# Walking through a minibinder's interface with a Vulcanisaeta metalloprotease

The target, from a Vulcanisaeta matrixin family metalloprotease: MVFTKRLRGEQSLYHLRILKEVLHELGHSFGLDHCADPRCVMYFSNTIEDTDRKGPGYCQRCMARLRSLLR

The starting minibinder, 86 residues long: SMSFKELFDKYLPELANPSAEIRAKAEEIAKDYRKEVKKEGSIAKAFPKVIKRFKEKYGYSNLDAAKGLMHALVILIDEMDAEAAQ

Folding the sequences together gives this model.
């Protein structure tokens, strides 16, 4: 199970990175700008290290705006 | 360990339950997304092109387009995961 545990860990990081990038682009596609909160998924990212530092979720403000824009 | 779908549903549950009509389009959208990723070299760069294309093609609301794209992305990610396991 050790190599399965490592594979799951690598796949979880892989999935998390995709999630962050897609949620960022989803925000832009429906009208969100970059966010100044460094933990928000709408925070500016240029490198994979930037993506890894920020969280996968929208902050409260960006989430509220997105919900309105998706109506 | 969470699947990509479980992760997505955790962070944006509003997109979790596409209609049957939207689900029926997801395979077509996933095929188009796969081609666009090949062109762009990036899932993120492909996203705005694919969502715009299918929103225009089917006249989707913003919510329906987003649901369709995310369901299609789940299909694409599952296929990529299966390929990586071989």
């Amino acid at each position: 199970m050790v190599f399965t545990k490592r594979l799951r860990g690598e796949q979880s990081l892989y999935h998390l990175r995709i999630l962050k990038e897609v949620l960022h682009e989803l925000g832009h596609s429906f009208g969100l700008d970059h966010c100044a909160d460094p933990r928000c998924v709408m925070y500016f990212s240029n490198t994979i290290e930037d993506t890894d530092r920020k969280g996968p979720g929208y902050c409260q403000r960006c989430m509220a705006r997105l919900r309105s824009l998706l109506r | 360990s969470m699947s990509f779908k479980e992760l997505f549903d955790k962070y944006l549950p509003e997109l979790a339950n596409p209609s049957a009509e939207i689900r029926a389009k997801a395979e077509e959208i996933a095929k188009d997304y796969r081609k666009e990723v090949k062109k762009e070299g990036s899932i993120a760069k492909a996203f705005p092109k694919v969502i715009k294309r299918f929103k225009e093609k089917y006249g989707y609301s913003n919510l329906d387009a987003a649901k369709g794209l995310m369901h299609a992305l789940v299909i694409l990610i599952d296929e990529m995961d299966a390929e990586a396991a071989q």

The site centred on a target helix carrying the nonpolar Ile18, Leu19, Val22, Leu26 and Phe30, bordered by the acidic Glu21 and Glu25. Target Gln11 and His15 lay toward one end, and a second target helix supplied Arg67, Leu69 and Leu70. The binder faced this surface mainly with helices 1, 3 and 4.

All structures and binding effects described here were predicted by computation, not measured in a laboratory. Each step made its substitutions in the binder, starting from the best design so far.

## Along the target's central helix

Step 1 tried F8M+A44L. Binder Phe8, in helix 1, had rested on target Leu19 and Leu23, and Ala44, in helix 3, on target Glu21. Predicted binding was essentially unchanged, so the starting design stayed. Met8 kept only target Leu19, while Leu44 added target Ile18, which binder Ile43 released. These exchanges of nonpolar contact may have cancelled out.

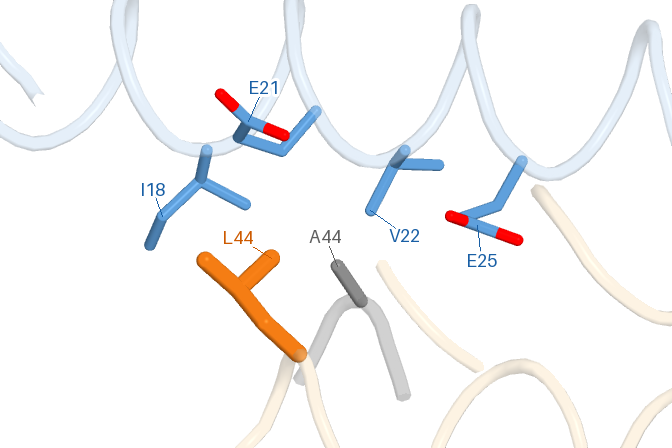
A44L is shown with the old side chain in gray, the new one in orange, and target Ile18, Glu21, Val22 and Glu25 in blue. In every panel, a dashed line is a polar contact in that particular model; the discussion ignores those that don't recur across predictions.

Step 2 combined D9E+M80F+A85E. Binder Asp9 in helix 1 and Ala85 in helix 4 had no lasting target contact, and Met80, also in helix 4, only grazed target Tyr14. Computed binding went up, making this the best design so far. Glu9 still had no partner, Phe80 brushed target Arg6 and Tyr14, and Glu85 brushed target Lys5 and Gln11. Binder Asp81 gained a salt bridge to target Arg6. Extra negative charge may have suited this basic target loop, though no single substitution could be credited.

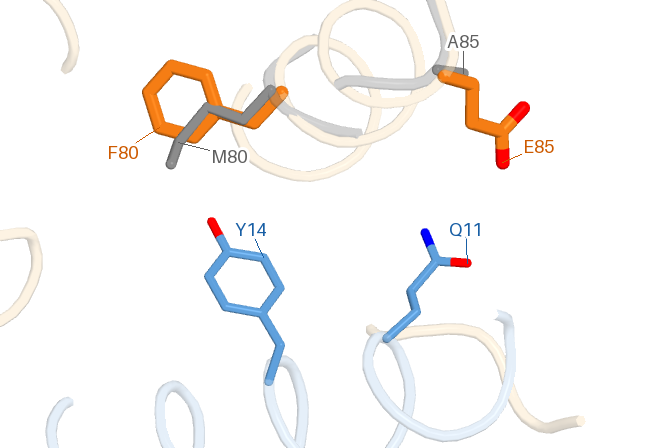
M80F+A85E appears beside target Gln11 and Tyr14.

In step 3, S1E+A44R replaced binder Ser1, which had lightly touched target Arg8 and Ser12, and Ala44, which sat against target Glu21. Predicted affinity fell. Arg44 formed a salt bridge with target Glu25 and a hydrogen bond to the backbone of target Ser45. However, binder Ile51 left target Phe30, and binder Asn62 lost target Leu69 and Leu70. The new polar contacts may have come at the cost of fit elsewhere.

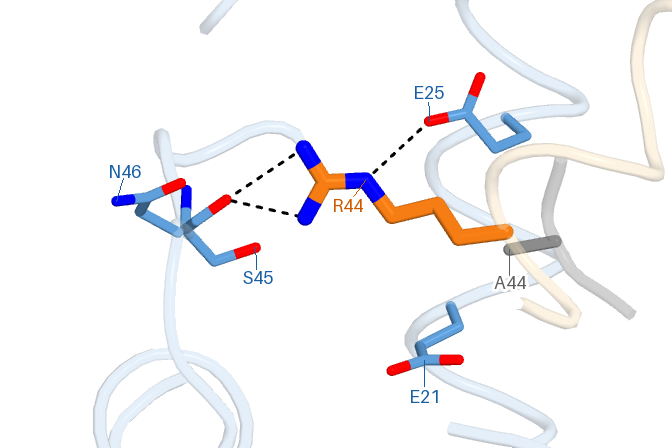
A44R is drawn with target Glu21, Glu25, Ser45 and Asn46.

Step 4 introduced I51L+D81G. Binder Ile51, in helix 3, had leaned on target Phe30. Asp81, in helix 4, had paired with target Arg6 and hydrogen-bonded to target Gln11 and His15. Computed binding stayed about level, and the pair was not kept. Leu51 preserved the Phe30 contact, while Gly81 barely reached Gln11. The aspartate's bonds may have been worth little overall, since exposed polar groups can also bond to water.

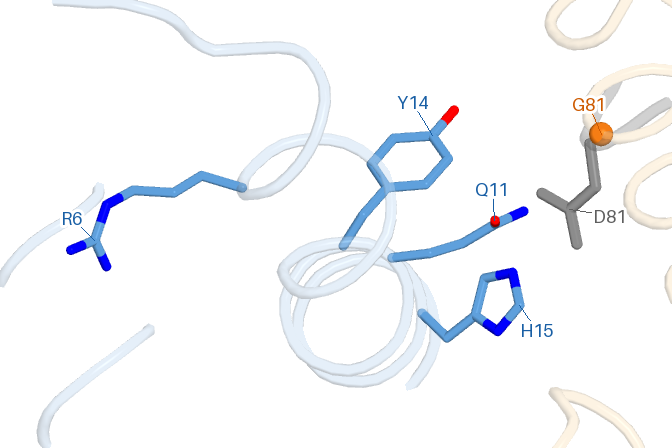
D81G is shown among target Arg6, Gln11, Tyr14 and His15.

## Facing target Val22 and Leu26

Step 5 was E14R+F47W. Binder Glu14, in a loop, had formed a salt bridge with target Arg67, and Phe47, in helix 3, had covered target Val22, Glu25 and Leu26. Predicted binding was greatly reduced. Arg14 lost the bridge and brought like charges together. Trp47 kept its predecessor's neighbours and hydrogen-bonded to target Ser29, but packing against target Leu19, Phe30 and Met63 thinned elsewhere. Charge repulsion, an oversized ring or both could have been responsible.

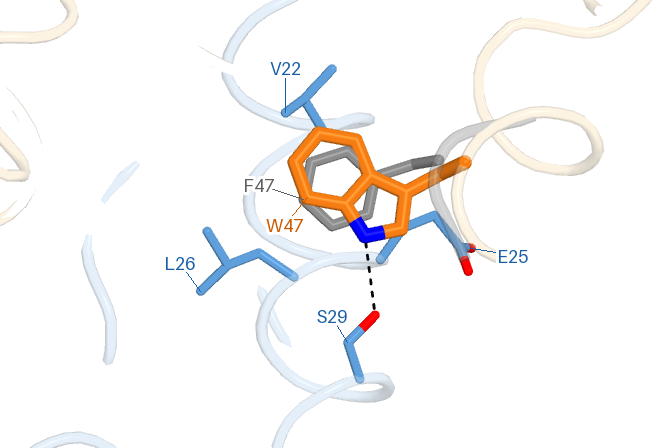
F47W is pictured with target Val22, Glu25, Leu26 and Ser29.

M2L+M70F followed in step 6. Binder Met2, near the chain's start, had skimmed target His15, while Met70, in helix 4, lay against target Val22 and Leu26. The variant was inferior by the score. Leu2 behaved much like Met2, but Phe70 found no stable target contact, and binder Leu7 came off target Leu16 and Leu19. The rigid ring perhaps fitted poorly where flexible methionine had been.

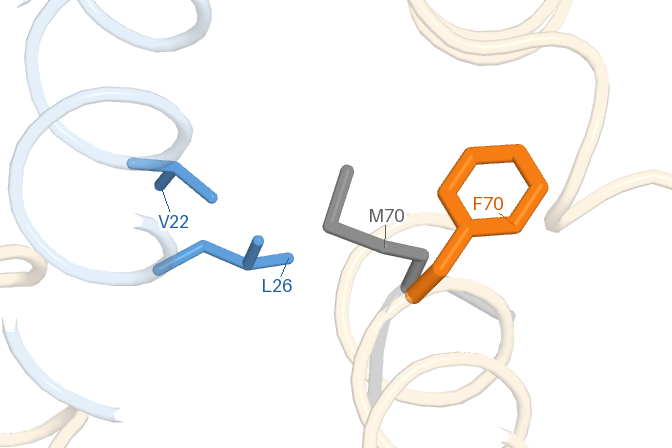
M70F is shown near target Val22 and Leu26.

## Binder helix 1 and target Leu19

Step 7 made F4H+A44I. Binder Phe4, in helix 1, had nestled among target His15, Ile18 and Leu19, and binder Ala44 had met target Glu21. Predicted affinity fell sharply. The binder could no longer be placed reliably, so no new contacts could be read. Polar histidine plausibly suited that largely nonpolar patch poorly, although branched isoleucine might also have crowded position 44.

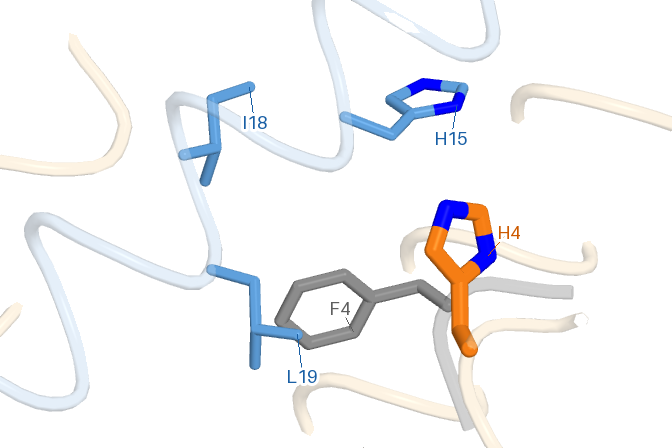
F4H is drawn alongside target His15, Ile18 and Leu19.

Step 8, F8Y+E85R, altered binder Phe8, by then only just touching target Leu19, and Glu85, at the fringe of target Lys5 and Gln11. Computed binding went down steeply. No dependable arrangement of the complex emerged, and the light earlier contacts did not explain so large a loss. A buried tyrosine hydroxyl or an arginine beside the basic target loop were possible causes.

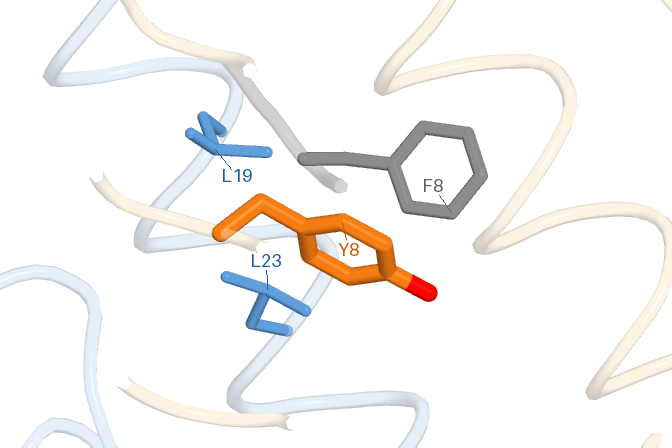
F8Y appears with target Leu19 and Leu23.

For step 9, F4E+F47V replaced the binder's rings on target His15, Ile18 and Leu19 (Phe4) and on target Val22, Glu25 and Leu26 (Phe47). The pair was predicted to diminish binding severely, and the binder's position became uncertain. Burying a glutamate is costly, and valine covers much less surface than phenylalanine, so either could have undermined the nonpolar core. The step 2 design remained the best design so far.

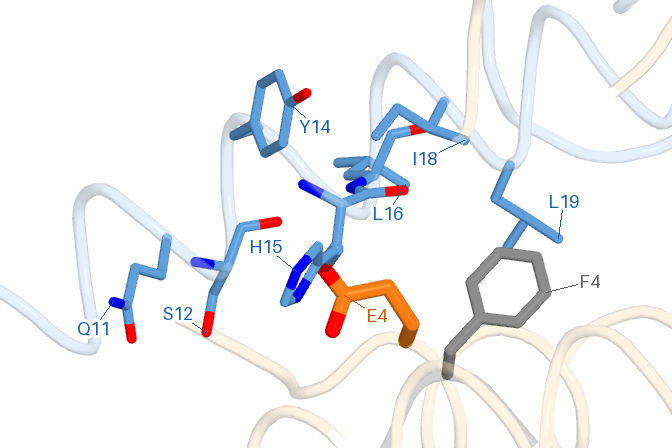
F4E is shown with nearby target residues, including His15, Ile18 and Leu19.

## Binder helices 3 and 4

Step 10 applied L69A+F80M to helix 4, returning position 80 to methionine. Binder Leu69 had made no persistent target contact, and Phe80 had only brushed target Arg6 and Tyr14. Predicted binding was improved, and this became the best design so far. Ala69 also stayed clear of the target, and Met80 grazed Tyr14. Elsewhere, binder Ala44 gained target Val22 and binder Ile77 gained target His15, while binder Met70 lost target Val22 and Leu26 and binder Phe47 lost target Glu25. The smaller residue at 69 may have let the helices resettle, but its effect was not isolated.

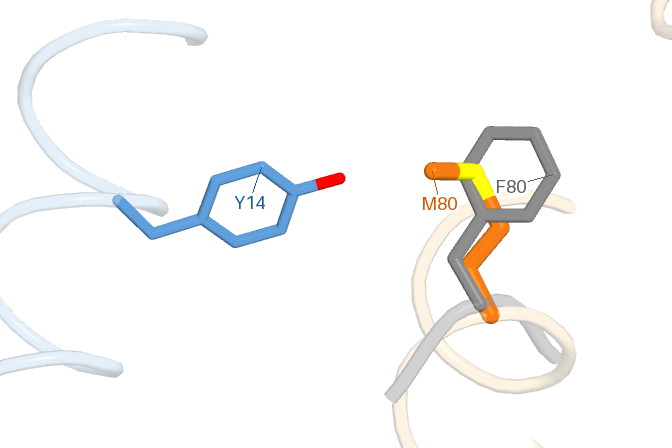
F80M is pictured next to target Tyr14.

Step 11 tested A44K+N62I. Binder Ala44 had contacted target Glu21 and Val22. Asn62, in helix 4, had touched target Phe30 and Leu70 and hydrogen-bonded to the backbone of target Leu69. Computed binding went down. Lys44 made a salt bridge with target Glu25, but Ile62, whose side chain cannot hydrogen-bond, kept only Phe30. Binder Ile51 also slipped off Phe30. As in step 3, a new bridge apparently failed to offset the losses around position 62.

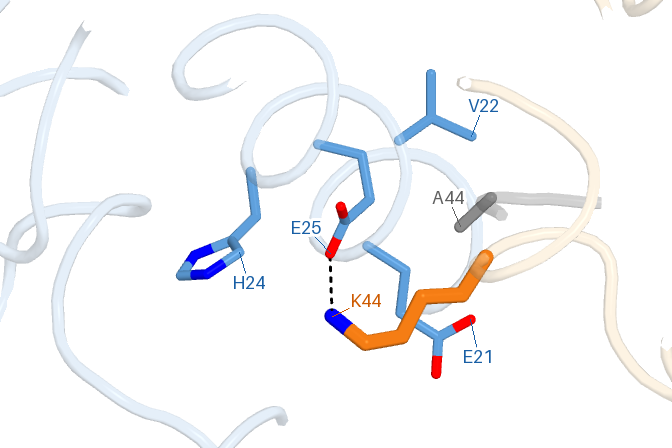
A44K is drawn with target Glu21, Val22, His24 and Glu25.

Step 12, A44N+N62I, began from the same binder Ala44 and Asn62 contacts. This variant was far inferior by the score to the best design so far. Ile62 again held only target Phe30, and Asn44 touched only target Glu21. Because steps 11 and 12 differed only at position 44, asparagine looked less suitable there than lysine, perhaps because it lacked the salt bridge and is a poorer helix former.

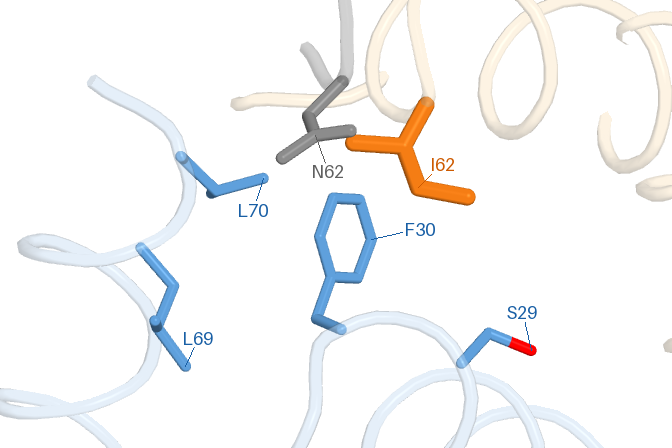
N62I is shown beside target Ser29, Phe30, Leu69 and Leu70.

In step 13, I51L+M80I changed binder Ile51, on target Phe30, and Met80, at the edge of target Tyr14. Predicted affinity hardly moved, and neither substitution was carried forward. Both new side chains reproduced the old contacts, suggesting that these positions tolerated similar nonpolar shapes.

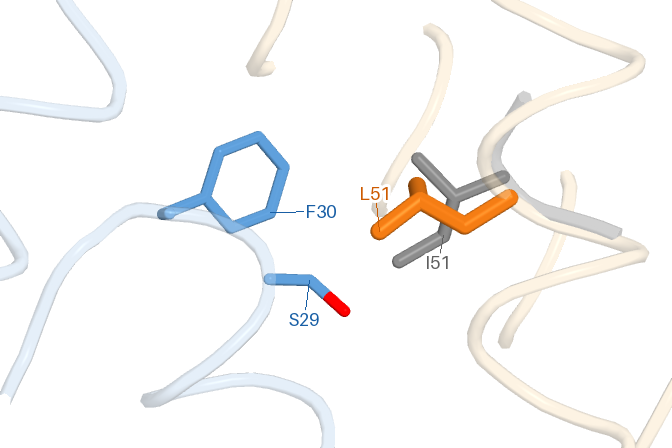
I51L appears with target Ser29 and Phe30.

Step 14 brought M2F+L73R. Binder Met2 had glancing contact with target His15, and Leu73, in helix 4, had pressed on target Val22. Predicted binding was reduced by a wide margin. Phe2 remained peripheral, while Arg73 only skimmed target Ile18 and Val22, and binder Ile43, Ala44 and Ile77 each lost some packing. A charge inside the nonpolar centre seemed the likelier cause.

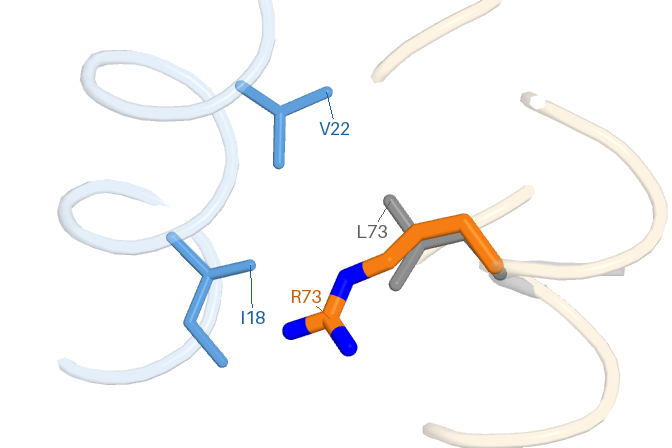
L73R is pictured with target Ile18 and Val22.

Step 15 paired S3Q+N62E. Binder Ser3, in the opening loop, had barely met target His15, while Asn62 engaged target Phe30, Leu70 and the Leu69 backbone. Predicted affinity fell. Gln3 kept the faint contact, but Glu62 retained only Phe30, and binder Ile51 again lost that ring. Unlike asparagine, a charged glutamate side chain cannot donate a hydrogen bond, which could explain why it shed the same contacts as isoleucine.

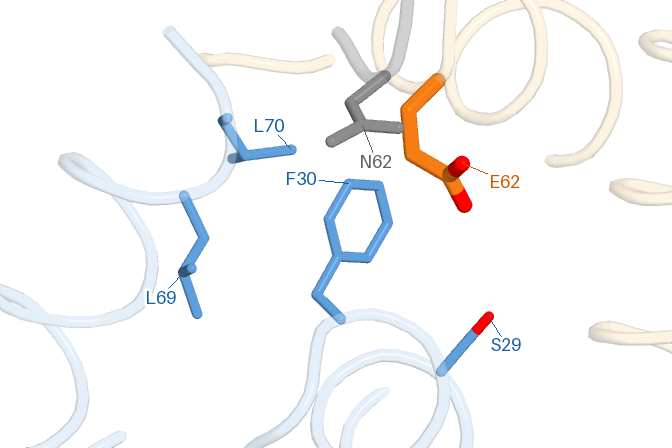
N62E is drawn near target Ser29, Phe30, Leu69 and Leu70.

Step 16 tried I77M+Q86N. Binder Ile77, in helix 4, had rested on target His15 and Ile18, and the binder's terminal Gln86 had no regular partner. Computed binding was about the same, so the pair was not adopted. Met77 kept target Ile18 and traded His15 for Tyr14, apparently an even exchange, while Asn86 stayed free.

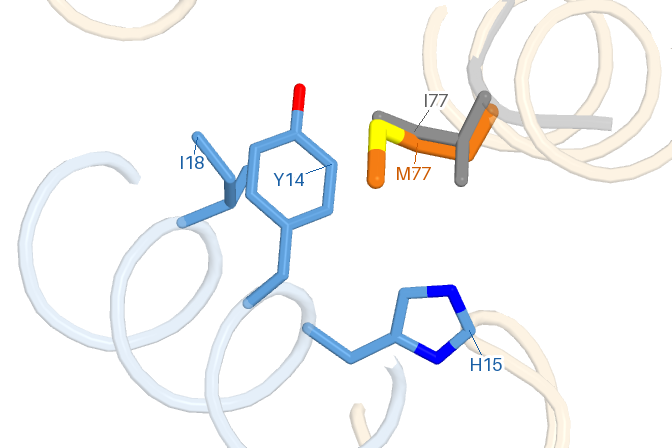
I77M is shown with target Tyr14, His15 and Ile18.

## The whole interface

The best design overall came from step 10. It differed from the start by D9E+L69A+A85E, and its predicted binding was greatly improved, although none of those positions was a main contact.

Its sequence: SMSFKELFEKYLPELANPSAEIRAKAEEIAKDYRKEVKKEGSIAKAFPKVIKRFKEKYGYSNLDAAKGAMHALVILIDEMDAEAEQ

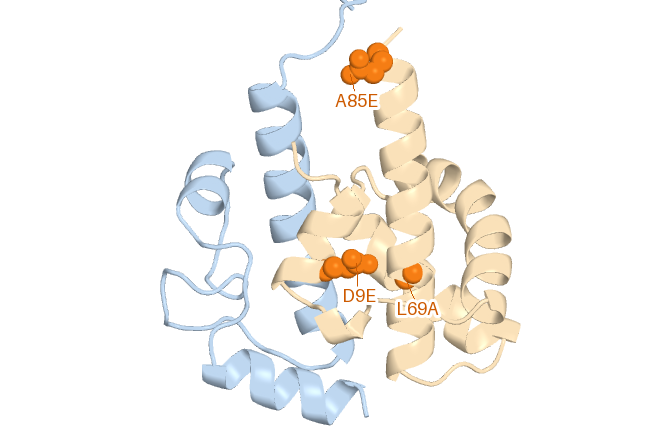
The final complex is shown with the target in pale blue, the binder in pale orange and the side chains that differ from the start as orange spheres.

The predictions favored a nonpolar binder face along the target's central helix: phenylalanine at 4 against target Ile18 and Leu19, phenylalanine at 47 against target Val22 and Leu26, and leucine at 73 against target Val22. Binder Leu7, Tyr11, Leu12, Ile43, Leu63 and Ala66 also made contact but were never varied. At the rim, the favored designs kept binder Asn62, hydrogen-bonded to the target Leu69 backbone, and acidic binder Glu14 opposite target Arg67. Alanine sufficed at binder position 44, and positions 51, 77 and 80 accepted other nonpolar side chains.

Because substitutions came in groups, the things to avoid remained inferences. In the binder, the predictions disfavored polar or charged residues at 4, 44 and 73, a larger or smaller side chain at 47, phenylalanine at 70, tyrosine at 8, arginine at 14 or 85, and the loss of Asn62. They favored preserving the existing fit over adding a salt bridge to target Glu25.